The target was a kinesin light chain from Rotaria magnacalcarata, possibly a single domain of it.

Target sequence: MTLMNFESTDSDKAYLYHQLGHINNQQGNYSAAVSFHGKAIQLRENNLSRNNPLMALTYNKLGEVLESMGESSQALYCYERAQDVYQQILSPDDPNLAASFNKIADAHCSLTKYSKALSFYMKGLDIQEKHFPSIHHCLSVTYNNMDDYSKAIYFHERACQINGKSLPPGHLESV

Starting binder sequence: MIDEIIAEKQYQLSVISKKLKKIMKEIKKNEDDDDDDDDDDDDDDEIREELMKEAIKLLKQMQEIFDELYALYKEQQ

The predicted pose of the binder on its target:
Amino acid sequence: MTLMNFESTDSDKAYLYHQLGHINNQQGNYSAAVSFHGKAIQLRENNLSRNNPLMALTYNKLGEVLESMGESSQALYCYERAQDVYQQILSPDDPNLAASFNKIADAHCSLTKYSKALSFYMKGLDIQEKHFPSIHHCLSVTYNNMDDYSKAIYFHERACQINGKSLPPGHLESV
Amino acid sequence: MIDEIIAEKQYQLSVISKKLKKIMKEIKKNEDDDDDDDDDDDDDDEIREELMKEAIKLLKQMQEIFDELYALYKEQQ
């Protein structure tokens, strides 16, 4: 009997528990899904830093199961734990950070706390808009200032340039 | 093709965002009215709640469009 791979064995157990939680959730076995996700969280807290993205993933999945059970207060706790991890490790405009705020907002909405839900949805929106501000601003301003024919030509030529593909550049051919 | 789809979705976001800003302004206006006329009557709360639900509906529409944009950008990688 060897003790080699002892920590890798615990990591394998945590992964297995996470997958069992997922499978049981898909089968509608919510109590089992909660139990398996909880075991995965405990093993990962013992073997990983608190700022590991696997922790955030497992908390998010546990929260989703709890929402399916109507346990929105407990789901909110889980989503807040996942958001704490993402806030520390993700860039400020990462879509996973915005998705984390949106999950918190969903839980507040289920608790009929619409003012808080709106606050968190707006936080997620702010991150998502920062992710796309240059493309959205450029295309929106140009699009709104052009007639419909010019809009069609503009989008066609921009798609050709962005793809780098050889498309015939027939409509914006100029000096 | 994918760039044209991205641009159209971003335009749709700008349209929804303008509508959302109008509703959020109205929510703030109704919140101030509650401060001025403090009573147990919930009529102003019901109006504010319906505005909040409409804003949440718009925000969820924007969320779907952003999710589609993220998926399209990953396909371009």
């Amino acid at each position: 009997m060897t003790l080699m791979n002892f920590e890798s064995t615990d990591s394998d157990k945590a992964y297995l528990y996470h997958q069992l939680g997922h499978i049981n959730n898909q089968q509608g076995n919510y109590s089992a899904a909660v139990s398996f996700h909880g075991k995965a969280i405990q093993l990962r807290e013992n073997n990983l830093s608190r700022n590991n993205p696997l922790m955030a993933l497992t908390y998010n999945k546990l929260g989703e199961v709890l929402e399916s059970m109507g346990e929105s207060s407990q789901a909110l706790y889980c989503y807040e734990r996942a958001q704490d991890v993402y806030q520390q490790i993700l860039s400020p405009d990462d879509p996973n950070l915005a998705a984390s705020f949106n999950k918190i907002a969903d839980a507040h909405c289920s608790l009929t706390k619409y003012s808080k839900a709106l606050s968190f949805y707006m936080k997620g929106l702010d991150i998502q808009e920062k992710h796309f501000p240059s493309i959205h601003h450029c295309l929106s301003v140009t699009y709104n200032n052009m007639d419909d024919y010019s809009k069609a030509i503009y989008f066609h030529e921009r798609a050709c340039q962005i793809n780098g593909k050889s498309l015939p550049p027939g409509h914006l051919e100029s000096v | 093709m994918i760039d044209e789809i991205i641009a159209e979705k971003q335009y749709q976001l700008s349209v929804i965002s303008k509508k959302l800003k109008k509703i959020m302004k109205e929510i703030k206006k109704n919140e101030d009215d509650d401060d001025d006329d403090d009573d147990d009557d919930d009529d102003d709360d019901e109006i504010r709640e319906e505005l909040m639900k409409e804003a949440i509906k718009l925000l969820k529409q924007m969320q779907e469009i952003f999710d589609e944009l993220y998926a399209l950008y990953k396909e371009q990688q």

All structures were modeled, so every effect on binding is a prediction, not a measurement.

The first step, p.Tyr70Lys/p.Tyr73Glu, replaced two tyrosines of binder helix 2: Tyr70 lay against target Pro95, His131 and Phe132, and Tyr73 against Phe132 and Ile135. The resulting interface was plausibly less stable. The binder shifted and both new residues touched only Phe132, suggesting that charged chains covered this largely nonpolar patch less well than rings.

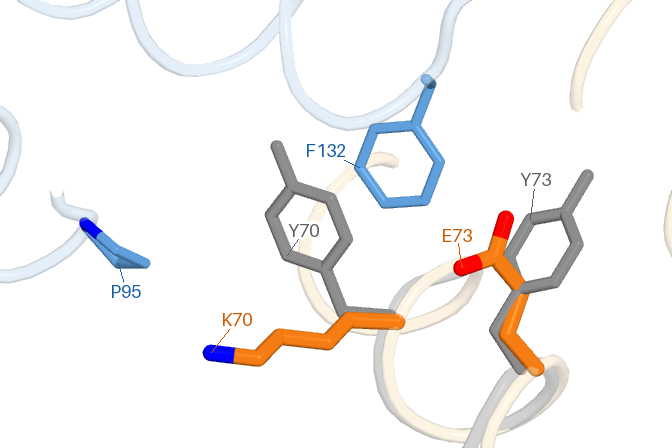
The p.Tyr70Lys/p.Tyr73Glu edits beside target Pro95 and Phe132, with old side chains gray, new ones orange and target residues blue. These views use one predicted model apiece and draw its polar contacts as dashes; the text follows the consensus of the predictions, so the two can differ.

In p.Ile27Asn/p.Leu69Met, Ile27 of helix 1 had grazed target Leu118, and Leu69 of helix 2 had grazed Phe132. The complex was likely far looser than with the working design, still the starting sequence. Met69 settled against Phe132, but the binder moved and its Tyr73 lost that ring. Asn27 still grazed Leu118 and, being polar, may have weakened the binder's own packing.

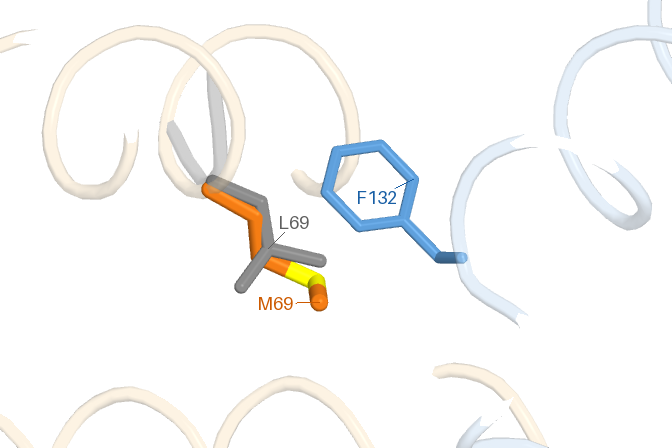
The p.Leu69Met edit beside target Phe132.

The pair p.Ala7Met/p.Phe66Tyr altered Ala7, which had no lasting target contact, and Phe66, which rested on target Leu125, Gln128, Glu129 and Phe132. Predicted engagement was comparable, and the working design stood. Tyr66 kept those partners and Met7 reached target Leu139, Tyr143 and Tyr154, a gain perhaps offset as the binder shifted and its Tyr73 left Ile135.

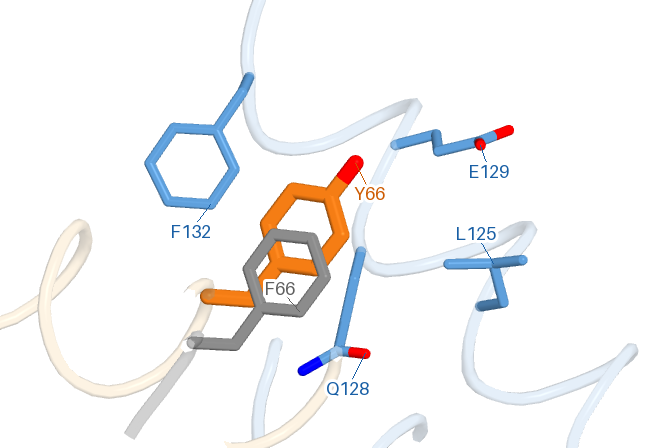
The p.Phe66Tyr edit among target Leu125, Gln128, Glu129 and Phe132.

Step four, p.Leu13Ala/p.Ser17Arg, changed two helix 1 residues that had not consistently touched the target. The interface was plausibly more stable, and this became the working design. In an adjusted pose, Arg17 lay along target Leu125 and formed a salt bridge with Glu129, while Ala13 stayed clear. Arginine's long stem and charged tip probably suited these neighbors, although neither edit was tested alone.

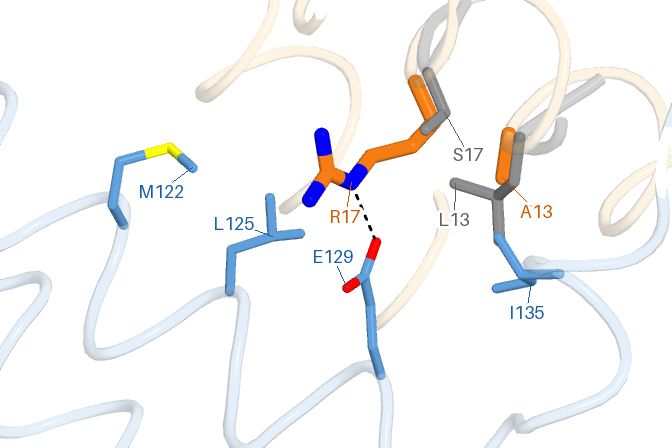
The p.Leu13Ala/p.Ser17Arg edits near target Met122, Leu125, Glu129 and Ile135.

Before p.Ile56Val/p.Tyr70Glu, Ile56 of helix 2 sat among target Cys109, Tyr114, Leu118 and Tyr121, while Tyr70 now only brushed Phe132. The edited complex was likely much looser. Glu70 touched Phe132, but Val56 retained only Leu118 and Tyr121, and the displaced binder lost the salt bridge from its Lys60 to target Asp106. The shorter valine may have underfilled its hydrophobic site.

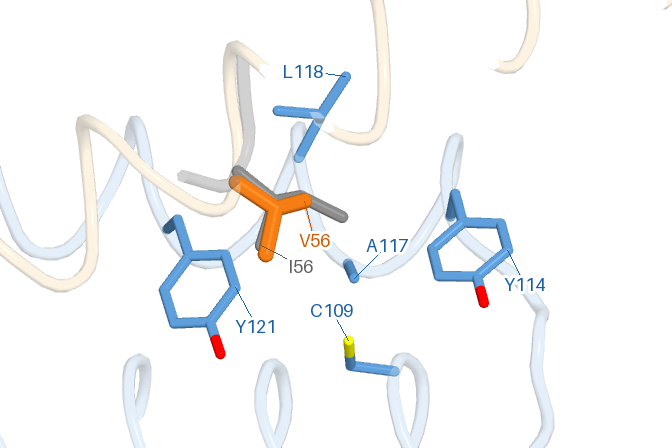
The p.Ile56Val edit amid target Cys109, Tyr114, Ala117, Leu118 and Tyr121.

The edits p.Glu8Gln/p.Gln63Leu affected Glu8, which contacted target Phe155, and Gln63, which contacted Asn102 and Tyr121. Predicted engagement fell sharply. The binder could not be placed reliably, leaving no new contacts to interpret, though leucine would lack an amide to complement Asn102.

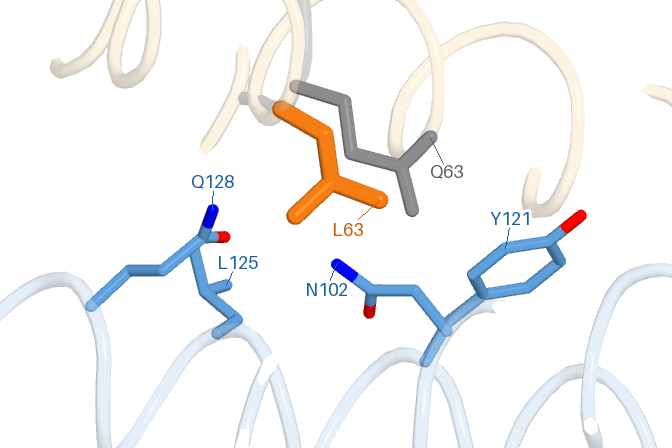
The p.Gln63Leu edit near target Asn102, Tyr121, Leu125 and Gln128.

In p.Glu4Val/p.Phe66Tyr, Glu4 had been free of the target, and Phe66 still met target Leu125, Gln128, Glu129 and Phe132. The interface was plausibly as stable as before, and the edits were not kept. The binder shifted, Val4 skimmed target Met146, and Tyr66 preserved the same partners, so its hydroxyl again seemed tolerated without benefit.

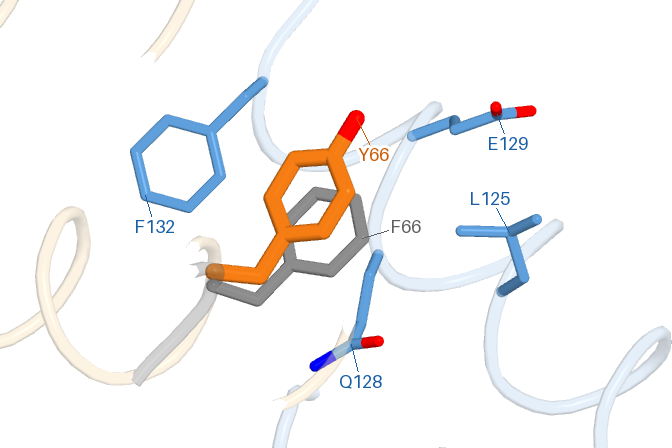
The p.Phe66Tyr edit with target Leu125, Gln128, Glu129 and Phe132.

Step eight applied p.Ile27Asn/p.Leu69Met to the current working design, where Ile27 brushed target Leu118 and Leu69 leaned on Phe132. The complex was likely far looser. Met69 held Phe132, Asn27 left the target, and binder Gln63 lost target Tyr121. Such modest changes did not explain so large a penalty, which may have arisen within the binder's fold.

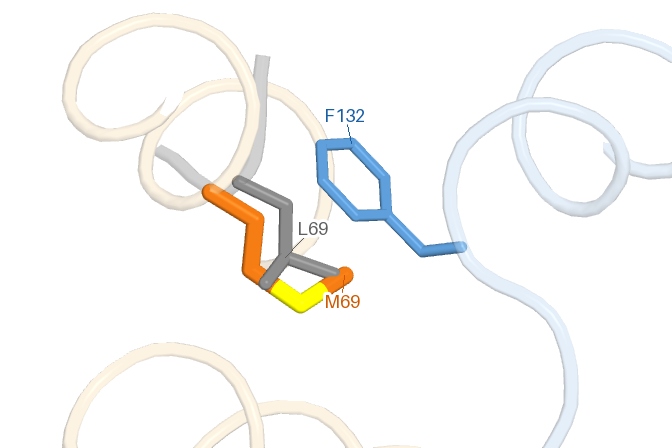
The p.Leu69Met edit next to target Phe132.

The pair p.Glu49Arg/p.Lys53Asn replaced two helix 2 residues that lay against target Tyr114. Modeled engagement was reduced. Both replacements made only glancing contact with the ring, and a new hydrogen bond from binder Lys60 to target Tyr121 in the shifted pose apparently did not compensate.

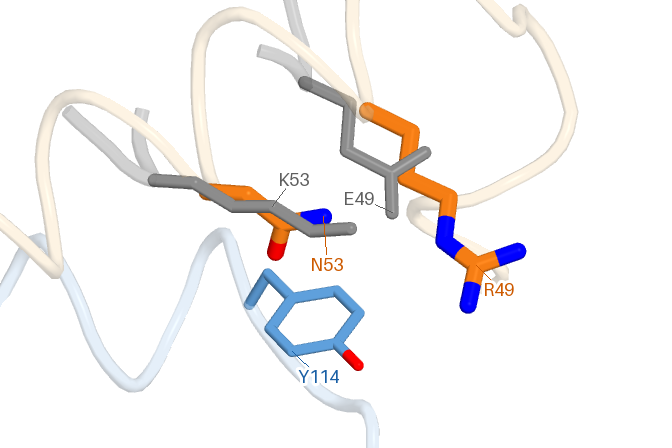
The p.Glu49Arg/p.Lys53Asn edits beside target Tyr114.

With p.Glu49Val/p.Lys60Tyr, the residues exchanged were Glu49, against target Tyr114, and Lys60, salt-bridged to Asp106. The interface was plausibly less stable. Val49 retained Tyr114 and Tyr60 hydrogen-bonded to target Tyr121, but the binder moved and its Gln63 lost Tyr121. A neutral ring probably could not replace the charge pairing.

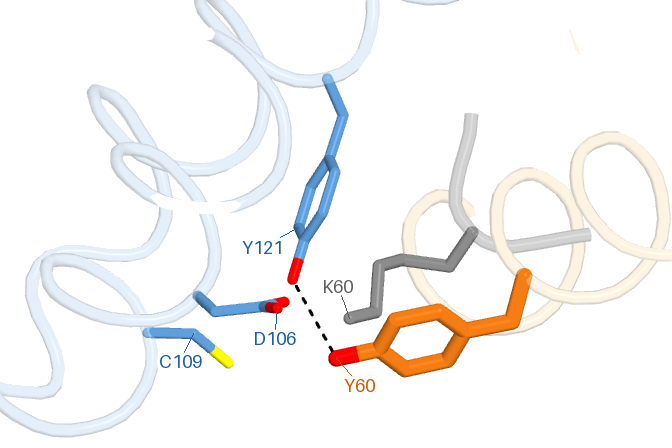
The p.Lys60Tyr edit near target Asp106, Cys109 and Tyr121.

In p.Ile6Val/p.Ala55Arg, Ile6 had made no regular target contact, whereas Ala55 sat against target Leu118. The complex was likely much looser, and no trustworthy binding arrangement emerged. A bulky, charged arginine may not have fitted where a methyl group had met the leucine.

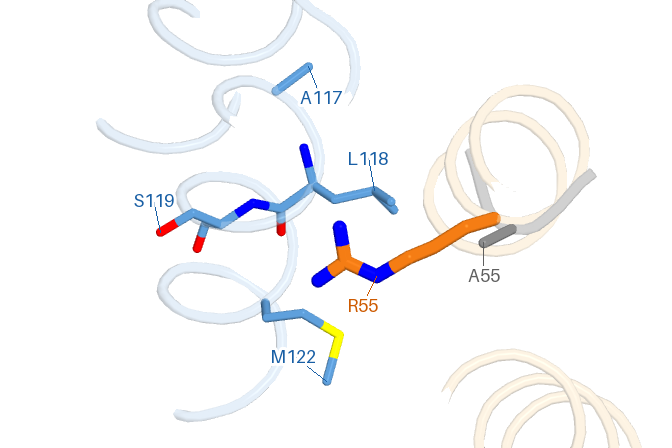
The p.Ala55Arg edit, overlaid on the earlier pose, near target Ala117, Leu118, Ser119 and Met122.

Step twelve, p.Ser14Ile/p.Val15Thr, changed Ser14, which skimmed target His137, and Val15, which stood clear. Predicted engagement was comparable, so the working design was retained. Thr15 remained clear, while Ile14 reached target Ile135, Cys138, Leu139, Tyr143 and Phe155. The altered pose also brought binder Lys18 near target Lys151, and repulsion may have canceled the hydrophobic gain.

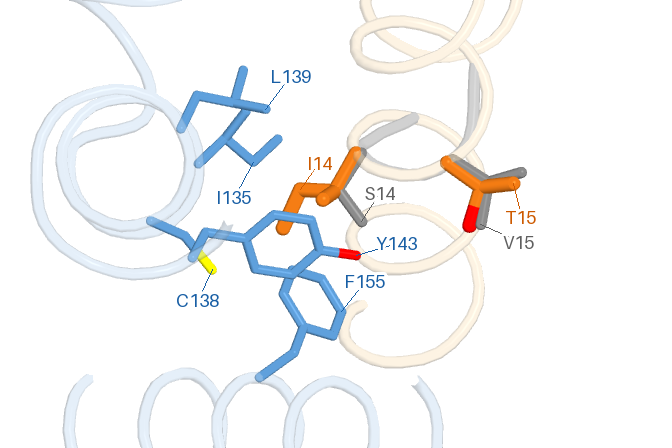
The p.Ser14Ile/p.Val15Thr edits near target Ile135, Cys138, Leu139, Tyr143 and Phe155.

The edits p.Gln63Asn/p.Gln76Asn shortened Gln63, which touched target Asn102 and Tyr121, and Gln76, which had no target partner. The interface was plausibly less stable. Asn63 hydrogen-bonded to Asn102 but lost Tyr121, and the binder shifted, separating its Lys60 from target Asp106. Glutamine's reach therefore seemed to matter as well as its amide.

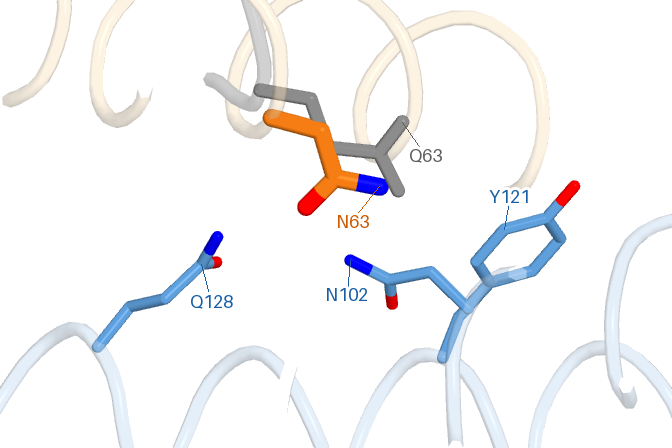
The p.Gln63Asn edit near target Asn102, Tyr121 and Gln128.

Before p.Lys21Asp/p.Phe66Leu, Lys21 lay off the interface and Phe66 spanned target Leu125, Gln128, Glu129 and Phe132. The new complex was likely tighter, and both edits entered the working design. Leu66 kept only Gln128 and Phe132, but binder Asp67 gained a hydrogen bond to Gln128, perhaps because the smaller neighbor left room. Asp21 made no lasting contact, though its reversed charge could have contributed.

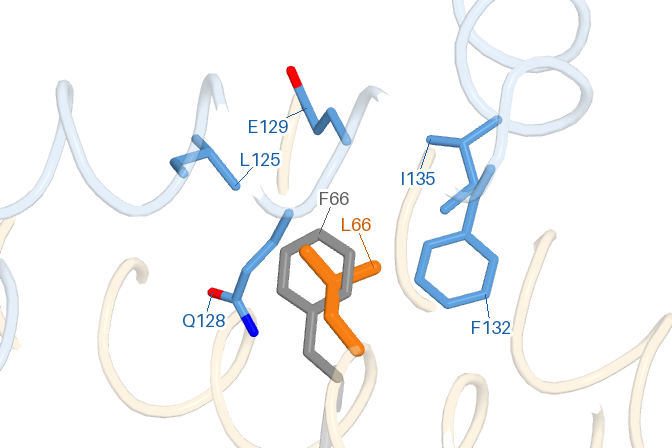
The p.Phe66Leu edit among target Leu125, Gln128, Glu129, Phe132 and Ile135.

In p.Lys60Ala/p.Leu66Phe, Lys60 had paired with target Asp106 and lain along Tyr121, while Leu66 touched Gln128 and Phe132. Predicted engagement was reduced. Ala60 reached nothing, and although Phe66 regained its broad footprint, binder Gln63 abandoned Asn102 and Tyr121 to hydrogen-bond with Gln128 in place of binder Asp67. The lost polar pairings probably outweighed the added packing.

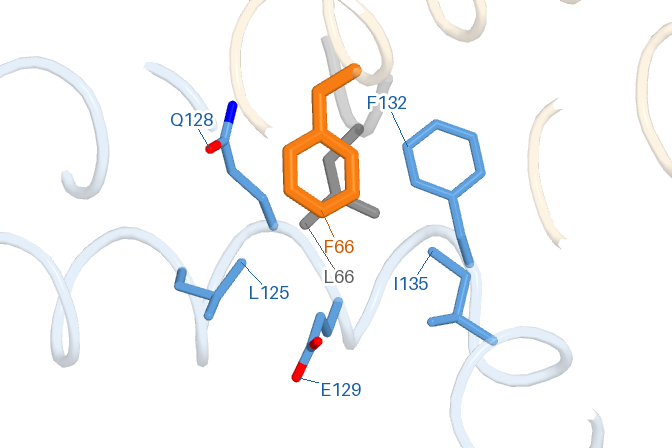
The p.Leu66Phe edit among target Leu125, Gln128, Glu129, Phe132 and Ile135.

The pair p.Ser14Val/p.Lys18Val altered Ser14, now against target Cys138, and Lys18, which had no persistent partner. The interface was plausibly more stable, and the working design took both valines. Val14 met target Leu139, and Val18 met Tyr143 and Met146. Binder Arg17 also reached Phe155, and binder Asp21 hydrogen-bonded to Tyr143. Compact nonpolar side chains probably seated helix 1 better, perhaps helped by removing a positive charge near target Lys151.

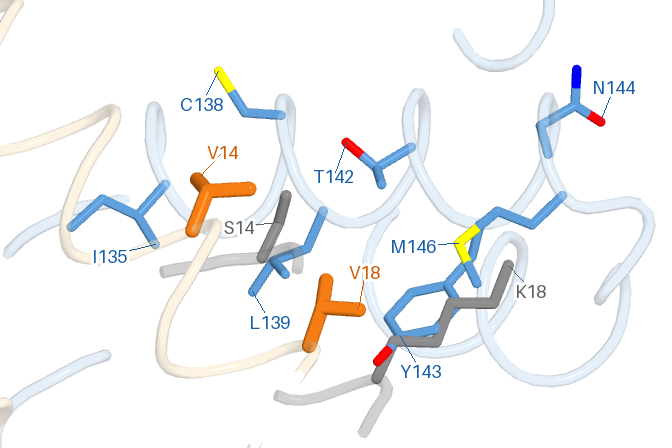
The p.Ser14Val/p.Lys18Val edits near target Leu139, Tyr143 and Met146.

Before p.Gln10Glu/p.Leu66Lys, Gln10 hydrogen-bonded to target Ser134 and touched Ile135, and Leu66 lay against Gln128 and Phe132. The edited complex was likely looser. Glu10 kept Ile135 but lost the hydrogen bond. Lys66 kept its partners, yet binder Gln63, Asp67 and Tyr70 lost target Tyr121, Gln128 and Pro95, respectively. Charge may have been unwelcome at either position.

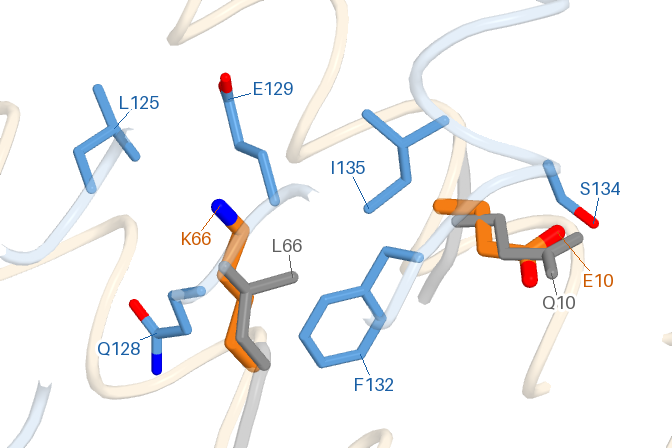
The p.Gln10Glu/p.Leu66Lys edits near target Gln128, Phe132, Ser134 and Ile135.

Step eighteen, p.Asp43Ala/p.Glu68Gln, neutralized two helix 2 residues that did not engage the target. Predicted engagement was comparable, and the edits were not adopted. Neither replacement found a target partner, which probably explained the lack of effect.

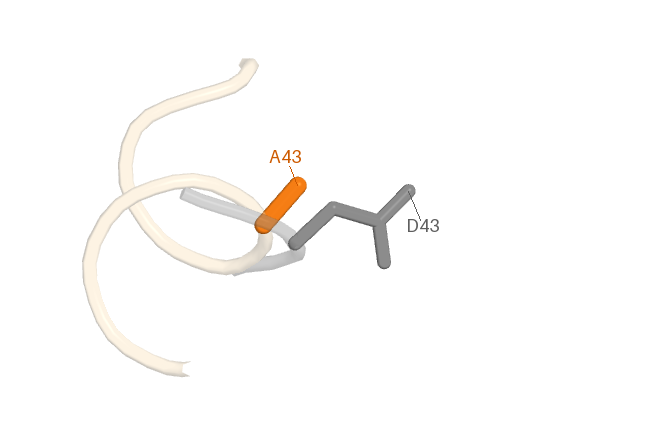
The p.Asp43Ala edit, with no target residue near enough to be drawn.

The best design thus carried p.Leu13Ala/p.Ser14Val/p.Ser17Arg/p.Lys18Val/p.Lys21Asp/p.Phe66Leu. It had a confidently modeled interface and was predicted to bind far better than the starting sequence.

Final binder sequence: MIDEIIAEKQYQAVVIRVKLDKIMKEIKKNEDDDDDDDDDDDDDDEIREELMKEAIKLLKQMQEILDELYALYKEQQ

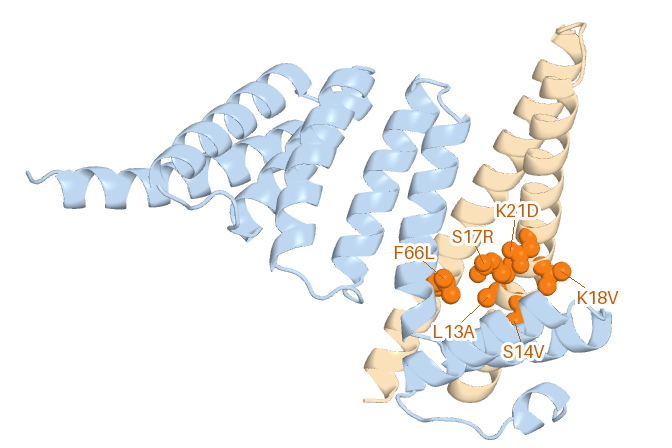
The final complex, with the target pale blue, the binder pale orange and side chains differing from the start as orange spheres.

Because edits came in pairs, preferences at single positions remained inferences. On helix 2, the predictions favored hydrophobic Met52, Ile56, Leu59 and Met62 along the target surface running from Tyr114 through Leu118 and Tyr121 to Leu125, with Leu66, Leu69, Tyr70 and Tyr73 around target Phe132. Alongside these, they favored binder Lys60 for target Asp106, a full-length Gln63 for Asn102 and Tyr121, Asp67 for Gln128, and Glu49 and Lys53 against Tyr114.

On helix 1, they favored small nonpolar residues at 13, 14 and 18, facing target Ile135, Leu139, Tyr143 and Met146, together with binder Gln10 for Ser134, Arg17 for Glu129 and Asp21 for Tyr143. They argued against bulk and charge at binder position 55, a shorter side chain at 56 or 63, charge at 66, 70 or 73, asparagine at 27 combined with methionine at 69, and any edit that broke the salt bridge to target Asp106.